# A nanobody against a fungal RNA polymerase subunit

The target is a DNA-directed RNA polymerase subunit from leotiomyceta: MFFLYNLERRVTLHPSYFGKNMQELVTTRLLQDVEGSCQGNYYIISIMDTFDISPGKILPGNGLAEFTVGYRAVVWRPFKGETVDAIVDSVNPHGFFANAGPLRLFVSEHMIPHHVKYDPNASPPQFTDKEDYRVEPGTHVRVKIVGTRSEVTNMWAIGTVNEDFLGPLS

The starting nanobody is: EVQLVESGGGLVQPGRSLTLSCAASGFTFSSYLMGWYRQAPGKQRELVAAITSDKTIYADSVKGRFTISRDNAKNSIYLQMNSLRPEDTALYYCAALDKANPFLKYWGQGTQVTVSS

Computed backbone of the complex, before any changes:
Amino acid sequence: MFFLYNLERRVTLHPSYFGKNMQELVTTRLLQDVEGSCQGNYYIISIMDTFDISPGKILPGNGLAEFTVGYRAVVWRPFKGETVDAIVDSVNPHGFFANAGPLRLFVSEHMIPHHVKYDPNASPPQFTDKEDYRVEPGTHVRVKIVGTRSEVTNMWAIGTVNEDFLGPLS
Amino acid sequence: EVQLVESGGGLVQPGRSLTLSCAASGFTFSSYLMGWYRQAPGKQRELVAAITSDKTIYADSVKGRFTISRDNAKNSIYLQMNSLRPEDTALYYCAALDKANPFLKYWGQGTQVTVSS
């Protein structure tokens, strides 16, 4: 899901960049630092506004100027019960891994419809009902998030395809 | 493939209005976040308005003057720009975020808006 968050970040600039366009330089550095980053349980997609840029403070030891910048950003955050589209990365007897961008998902064999079986002899190995249902590396799948786990720079999710309108998209 | 085509840009006087349009193809429109970005010469591209299924979001610099809207039947988004100012002069881009990878943005070619006397 997408959200608008109010956030704050310290940004450093070399004093050689000081001039009439300081707000634009601070904004550019902020964008380079945070856009696309994982913040534990959400990702920063786009910055909309910057505000409350502090006076520059010269840091002892390196001579850089430090600014504290308030900003608003559009963020993306995965939620339990949300449906996401993902691309299967790997398949093994215990289930499959898929990626929804930087979000890595695992779908256990127990979260796959019971009539769909692991076929180790297929090329590549896959989950299939030997008709139209096929999960192999590269398959686009619709997954419902059952749970999420956040780390400092990563997120993981556990998902299911064992409900109506979930599973391979074809 | 995903395609986004902007139109409606032009030269206008300060205080006037413009409506930008963006026609989208190659995806299920209702499942994406759509937005308008702008880029002035020598500046970074900035998000000015975004729309999901029913939620709208605006940058403070345009709030109360710009209105984003969506027509899912026509696979289009619009940006109504009122009370235009010289600082609104920029190349305006329509963007769509991939639901499977929200870091992957699909871009149009842009439409120029110039606000000057």
């Amino acid at each position: 899901m997408f959200f608008l968050y109010n956030l704050e970040r310290r940004v450093t600039l070399h004093p050689s960049y000081f001039g009439k366009n300081m707000q634009e330089l601070v904004t550019t550095r902020l964008l380079q630092d945070v856009e696309g980053s994982c913040q534990g349980n959400y990702y920063i997609i786009s910055i909309m506004d910057t505000f409350d840029i502090s006076p520059g403070k010269i840091l002892p030891g390196n001579g850089l100027a430090e600014f504290t910048v308030g900003y608003r950003a559009v963020v993306w955050r995965p939620f339990k019960g949300e449906t996401v589209d993902a691309i299967v990365d790997s398949v093994n007897p215990h289930g499959f891994f898929a990626n929804a961008g930087p979000l890595r998902l695992f779908v256990s064999e127990h979260m796959i419809p019971h009539h769909v079986k692991y076929d180790p002899n297929a090329s590549p190995p896959q989950f299939t009902d030997k008709e139209d249902y096929r999960v192999e590396p590269g398959t686009h799948v619709r997954v419902k998030i059952v749970g999420t786990r956040s780390e400092v720079t990563n997120m993981w999710a556990i998902g299911t395809v064992n409900e109506d309108f979930l599973g391979p998209l074809s | 493939e995903v395609q986004l085509v902007e139109s409606g840009g032009g030269l206008v006087q300060p205080g006037r209005s413009l409506t930008l349009s963006c026609a989208a193809s190659g995806f299920t429109f209702s499942s994406y976040l759509m937005g308008w970005y702008r880029q002035a010469p020598g500046k970074q591209r900035e998000l000015v308005a975004a729309i999901t299924s029913d939620k709208t979001i605006y940058a403070d610099s345009v709030k109360g003057r710009f209105t984003i809207s969506r027509d899912n039947a026509k696979n289009s988004i619009y940006l109504q720009m009122n009370s235009l100012r010289p600082e609104d002069t920029a190349l305006y881009y329509c963007a769509a975020l991939d639901k499977a990878n929200p870091f992957l943005k699909y871009w149009g070619q842009g439409t120029q808006v110039t606000v000057s006397s």

Numbering is sequential along each chain and follows no antibody scheme. All structures and binding outcomes here are computed, so experiments might show otherwise.

The site lies mostly on target strands. The nanobody's CDR3 meets a hydrophobic patch of target Phe2, Tyr43, Ile45, Trp76 and Pro102. Its framework and CDR2 contact target Ser46, Met48, Asp49 and Arg72, and the framework also reaches a helix bearing Glu24, Thr28 and Leu31. Every mutation is in the binder, and each mutant is compared with its parent, the best design so far.

## 1. p.Asp98His

Binder Asp98, in CDR3, has no stable contact with the target. With histidine here, predicted affinity is much higher, and this mutant becomes the parent.

His98 only grazes target Phe2 and Asp85, but its neighbors gain contacts. Binder Lys99 rests against target Phe2 and hydrogen-bonds through its backbone to Trp76, while binder Ala100 meets target Val84. Removing a negative charge near Asp85 probably lets the loop settle closer.

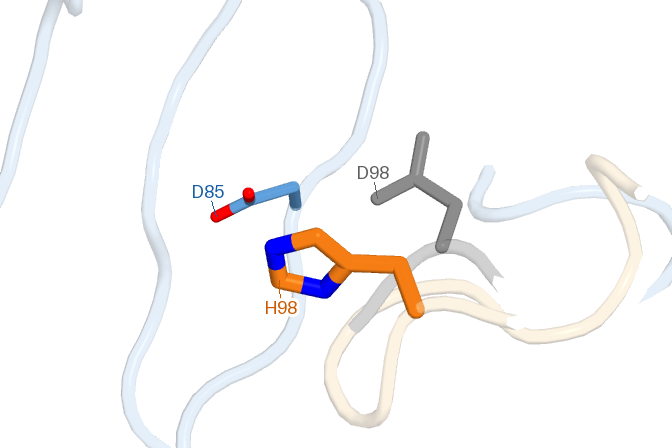
The p.Asp98His site beside target Asp85, with the parent overlaid on the mutant pose, the old side chain gray, the new one orange and the target blue. In every panel, a dashed line is a polar contact in that particular model; a bond that most other predictions lack is treated as absent in the text.

## 2. p.Phe103Gly

In CDR3, binder Phe103 lies against target Tyr43, Ile45, Trp76, Gly101 and Pro102. Glycine makes the modelled interaction much weaker.

The model cannot place this mutant reliably, so its contacts are unknown. Glycine presumably leaves the hydrophobic patch uncovered and loosens the loop.

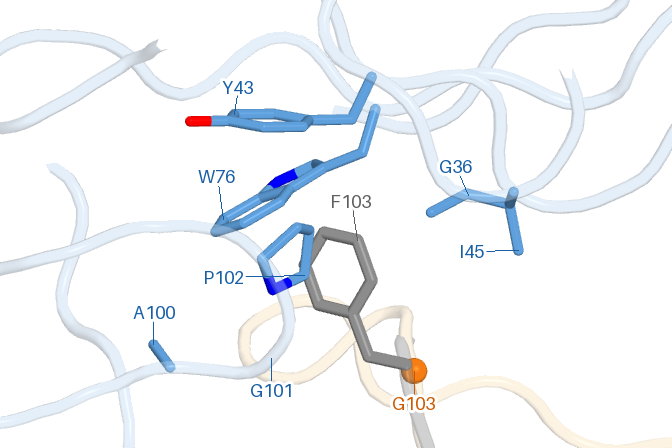
The p.Phe103Gly site with target Tyr43, Ile45, Trp76 and Pro102.

## 3. p.Leu97Ile

Binder Leu97, in CDR3, touches target Phe2. Predicted binding is essentially unchanged with isoleucine, and the parent stays.

Ile97 keeps that contact, suggesting that either aliphatic shape fits. The hydrogen bond from binder Lys99 to target Trp76 disappears at no evident cost.

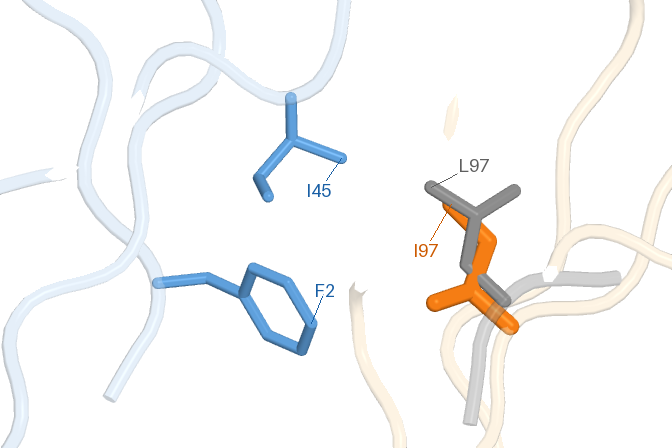
The p.Leu97Ile site with target Phe2 and Ile45.

## 4. p.Phe103Asp

Aspartate replaces the binder ring that spans target Tyr43, Ile45 and Trp76. Predicted affinity is lower.

Asp103 makes no lasting contact, and binder Pro102 trades target Phe2 and Ile45 for Tyr43. A short, charged side chain is probably too costly to bury on this nonpolar surface.

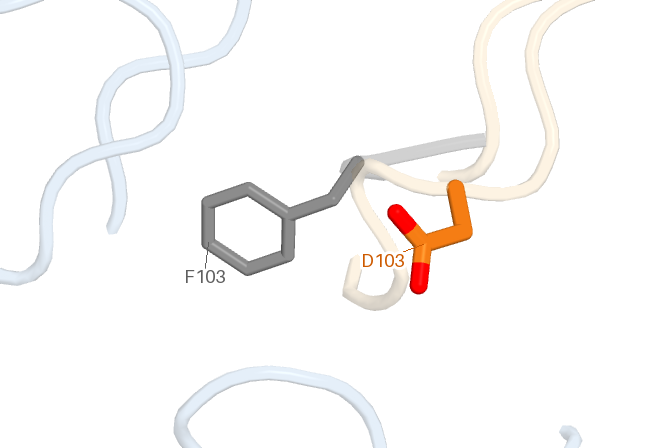
The p.Phe103Asp site, with the parent overlaid on the mutant pose.

## 5. p.Pro102Tyr

Binder Pro102, in CDR3, nestles against target Phe2, Ile45 and Trp76. The tyrosine mutant is far less likely to bind, by the model.

Tyr102 merely brushes target Gly101. Binder Tyr37 and Ala100 lose their packing against target Ser46 and Val84, respectively. Replacing a compact, rigid residue with a bulky one may reshape the loop and shift the whole nanobody.

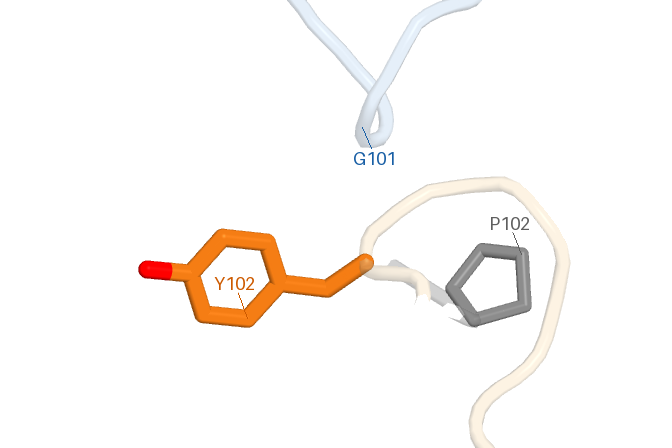
The p.Pro102Tyr site near target Gly101, with the parent overlaid on the mutant pose.

## 6. p.Phe103Met

A flexible hydrophobic chain replaces the binder's aromatic ring on the patch around target Tyr43 and Trp76. Predicted binding is reduced.

Met103 retains target Tyr43, Gly101 and Pro102 but misses Ile45 and Trp76, and binder Lys105 loses its hydrogen bond to the Ile45 backbone. Hydrophobicity alone seems insufficient without the breadth of the ring.

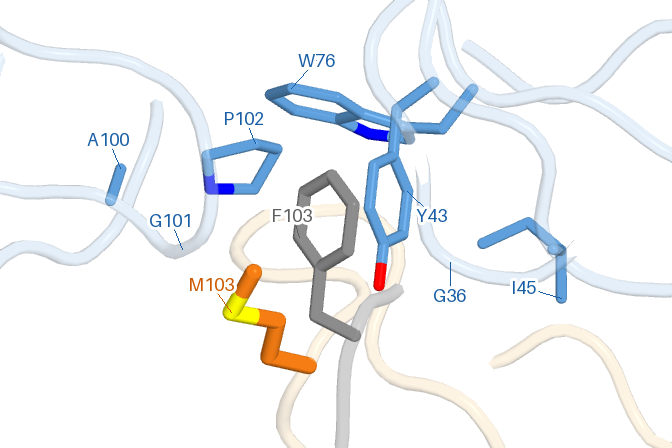
The p.Phe103Met site with target Tyr43, Ile45, Trp76, Gly101 and Pro102.

## 7. p.Lys105His

Binder Lys105, in CDR3, forms a salt bridge with target Glu35, lies along Ile45 and hydrogen-bonds to its backbone. Histidine leaves predicted affinity much lower.

No dependable pose emerges. Being shorter and mostly neutral, histidine probably cannot reproduce lysine's polar contacts.

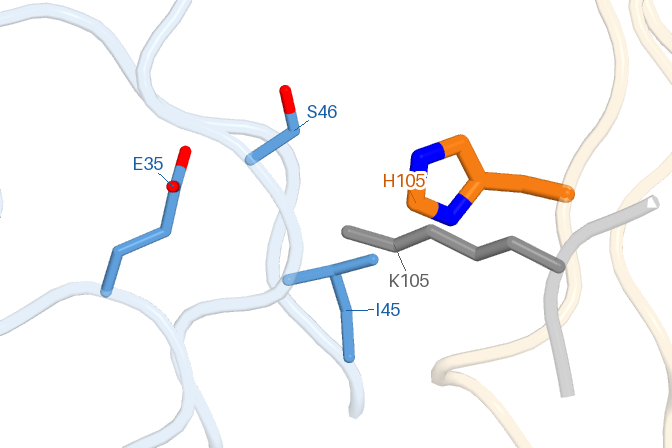
The p.Lys105His site with target Glu35, Ile45 and Ser46.

## 8. p.Phe103Lys

Lysine takes the place of the binder ring resting on target Tyr43, Ile45 and Trp76. The modelled interaction gets far weaker.

Lys103 contacts only target Gly36. Binder Ala100 loses its backbone hydrogen bond with target Asp85, while binder Thr52 and Lys55 reach target Phe2, suggesting a shifted pose. The patch appears to disfavor either charge at position 103.

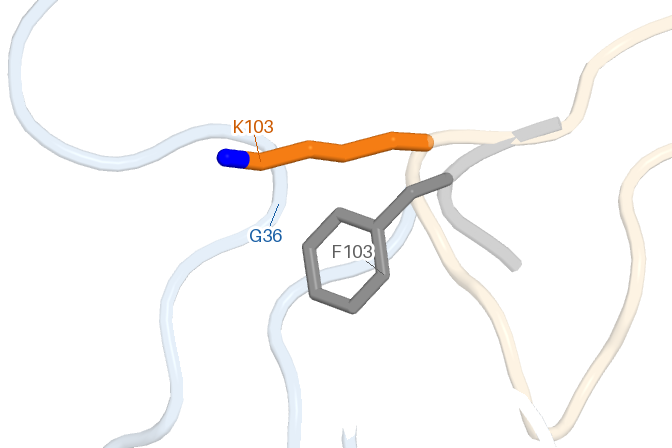
The p.Phe103Lys site near target Gly36, with the parent overlaid on the mutant pose.

## 9. p.Pro102Ile

Isoleucine replaces the binder proline that touches target Phe2, Ile45 and Trp76. Predicted binding is sharply reduced.

Ile102 keeps Ile45 and Trp76 but loses Phe2. Farther away, binder Asp60 loses its backbone hydrogen bond to target Asp49. As with tyrosine, the loss of proline's backbone constraint may alter how the nanobody sits.

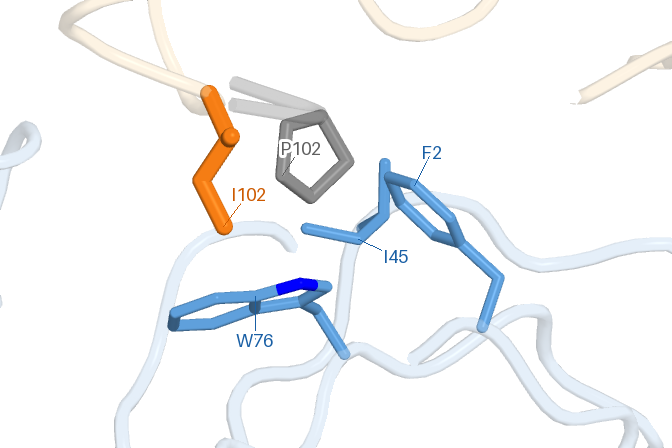
The p.Pro102Ile site with target Phe2, Ile45 and Trp76.

## 10. p.Leu33Trp

Binder Leu33, in CDR1, leans on target Phe2. By the model, the tryptophan mutant is less likely to bind.

Trp33 keeps Phe2 and adds target Val74. Binder Lys99 loses its hydrogen bond to target Trp76, but mutant 3 tolerates that loss, so the contacts do not explain this result.

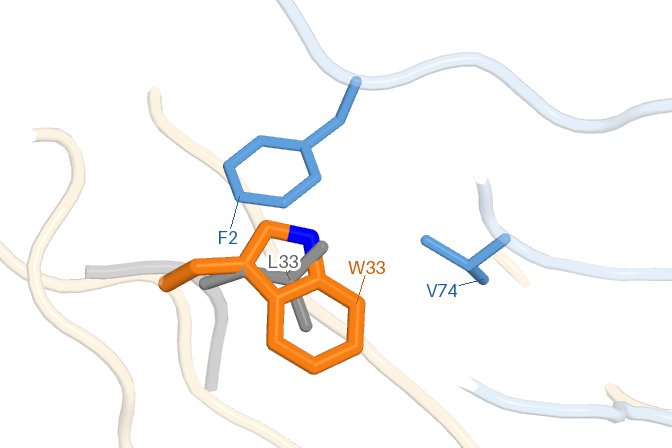
The p.Leu33Trp site with target Phe2 and Val74.

## 11. p.Lys105Met

Methionine keeps much of binder Lys105's length but lacks the amino group that engages target Glu35 and the Ile45 backbone. Predicted affinity is far lower.

Met105 finds no persistent contact, and binder Ala100 loses its backbone bond with target Asp85. Together with the histidine result, this suggests that the charged, hydrogen-donating tip matters.

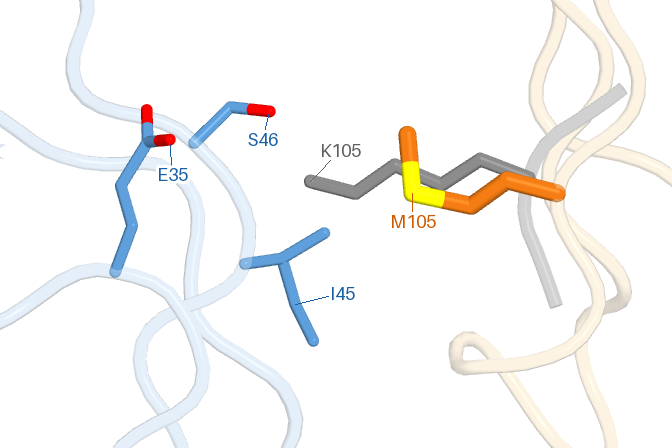
The p.Lys105Met site with target Glu35, Ile45 and Ser46.

## 12. p.Ala100Arg

Binder Ala100, in CDR3, touches target Val84 and Asp85 and shares a backbone-to-backbone hydrogen bond with Asp85. With arginine the modelled interaction gets stronger, and this mutant, which also carries His98, becomes the parent.

Arg100 keeps those contacts, hydrogen-bonds to target Thr83 and lies against Thr83 and Arg142. Binder His98 now rests on target Asp85, although binder Lys99 releases Phe2 and Trp76. The added contacts apparently outweigh these losses and any repulsion from Arg142.

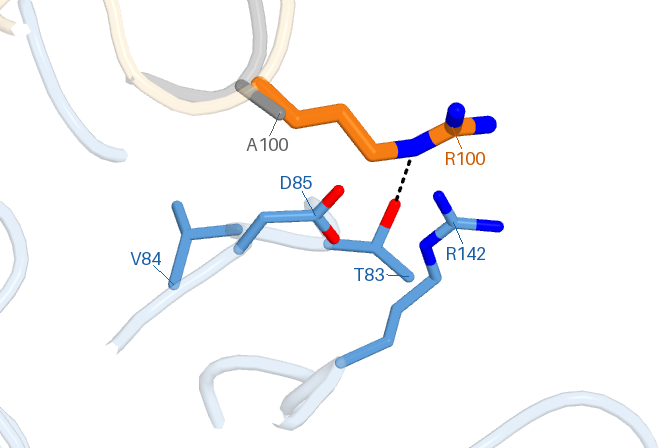
The p.Ala100Arg site with target Thr83, Val84, Asp85 and Arg142.

## 13. p.Phe103Gly

In the Arg100 parent, binder Phe103 still covers target Tyr43, Ile45, Trp76, Gly101 and Pro102. With glycine, predicted binding is again greatly reduced.

The pose is once more uncertain. Arg100 seems unable to compensate for the missing ring.

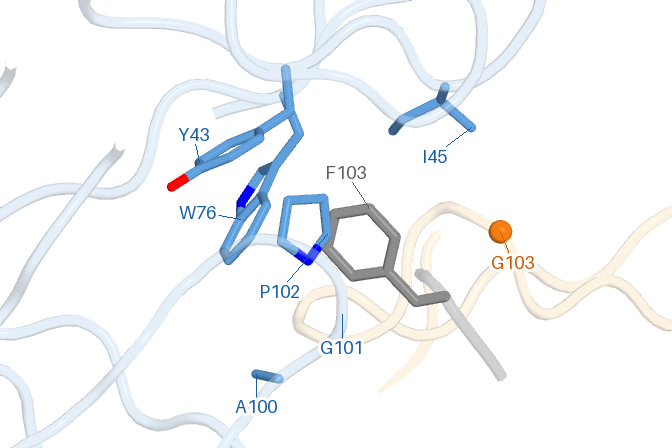
The p.Phe103Gly site with target Tyr43, Ile45, Trp76, Gly101 and Pro102.

## 14. p.Pro102Ile

Binder Pro102 also retains target Phe2, Ile45 and Trp76 in this parent. Isoleucine gives lower predicted affinity, though the drop is smaller than in mutant 9.

Ile102 keeps these partners and adds target Tyr43 and Pro102. However, binder Phe103 loses target Ile45 and Trp76, and binder Lys105 loses its hydrogen bond to Ile45. Isoleucine may rearrange the loop, gaining contacts at its neighbors' expense.

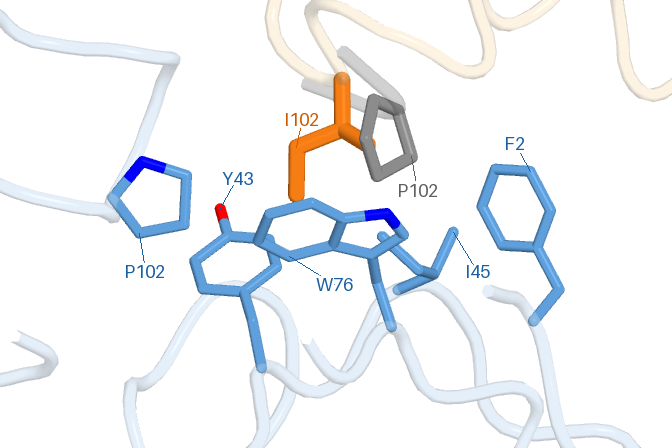
The p.Pro102Ile site with target Phe2, Tyr43, Ile45, Trp76 and Pro102.

## 15. p.Ile57Thr

Binder Ile57, in CDR2, contacts target Met48. Threonine leaves predicted binding about the same, so the parent is retained.

Thr57 touches both target Leu4 and Met48, suggesting that a smaller, more polar branched residue also fits.

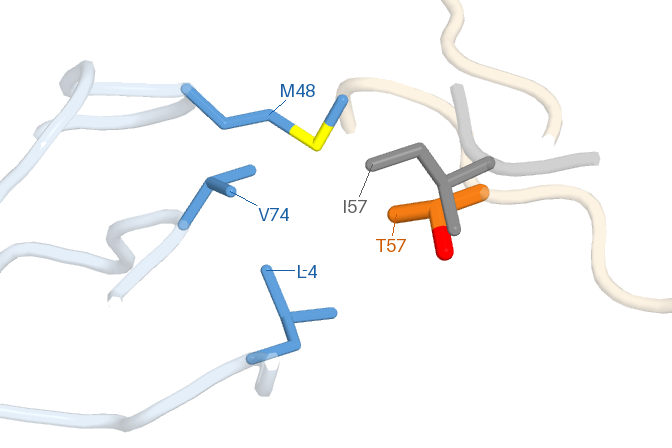
The p.Ile57Thr site with target Leu4, Met48 and Val74.

## What the target wants

The best design is mutant 12, carrying p.Asp98His and p.Ala100Arg. Its interface is modelled with confidence, and its predicted affinity is much higher than that of the starting nanobody.

Its sequence is: EVQLVESGGGLVQPGRSLTLSCAASGFTFSSYLMGWYRQAPGKQRELVAAITSDKTIYADSVKGRFTISRDNAKNSIYLQMNSLRPEDTALYYCAALHKRNPFLKYWGQGTQVTVSS

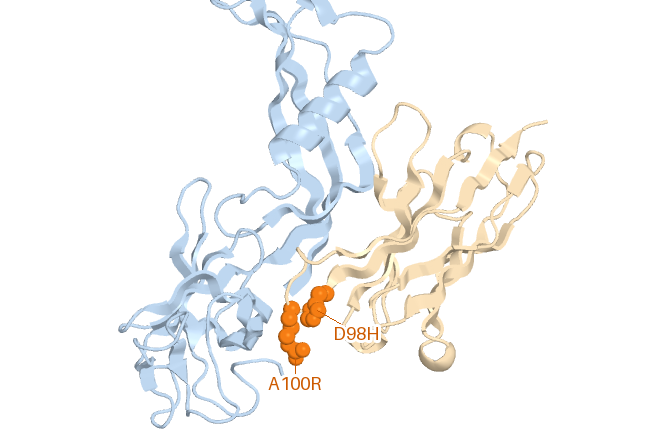
The final complex, with the target pale blue, the binder pale orange, and the side chains from p.Asp98His and p.Ala100Arg as orange spheres.

The predictions favor a CDR3 with rigid proline at 102 and aromatic phenylalanine at 103, together covering the hydrophobic patch around target Ile45 and Trp76. They also favor lysine at 105, which hydrogen-bonds to the Ile45 backbone, although its salt bridge to target Glu35 is not seen in the final model. Along target Thr83 to Asp85, they prefer histidine to aspartate at binder position 98 and arginine to alanine at 100.

Binder Tyr37, Gln44, Leu47, Tyr58 and Asp60 supply further contacts whose importance is untested. Position 97 tolerates isoleucine and 57 tolerates threonine. The predictions argue against tryptophan at 33, larger side chains at 102, glycine, methionine or charge at 103, and loss of the charged tip at 105. Extra contacts at one position are no guarantee of better predicted binding, so each mutation must be judged across the whole interface.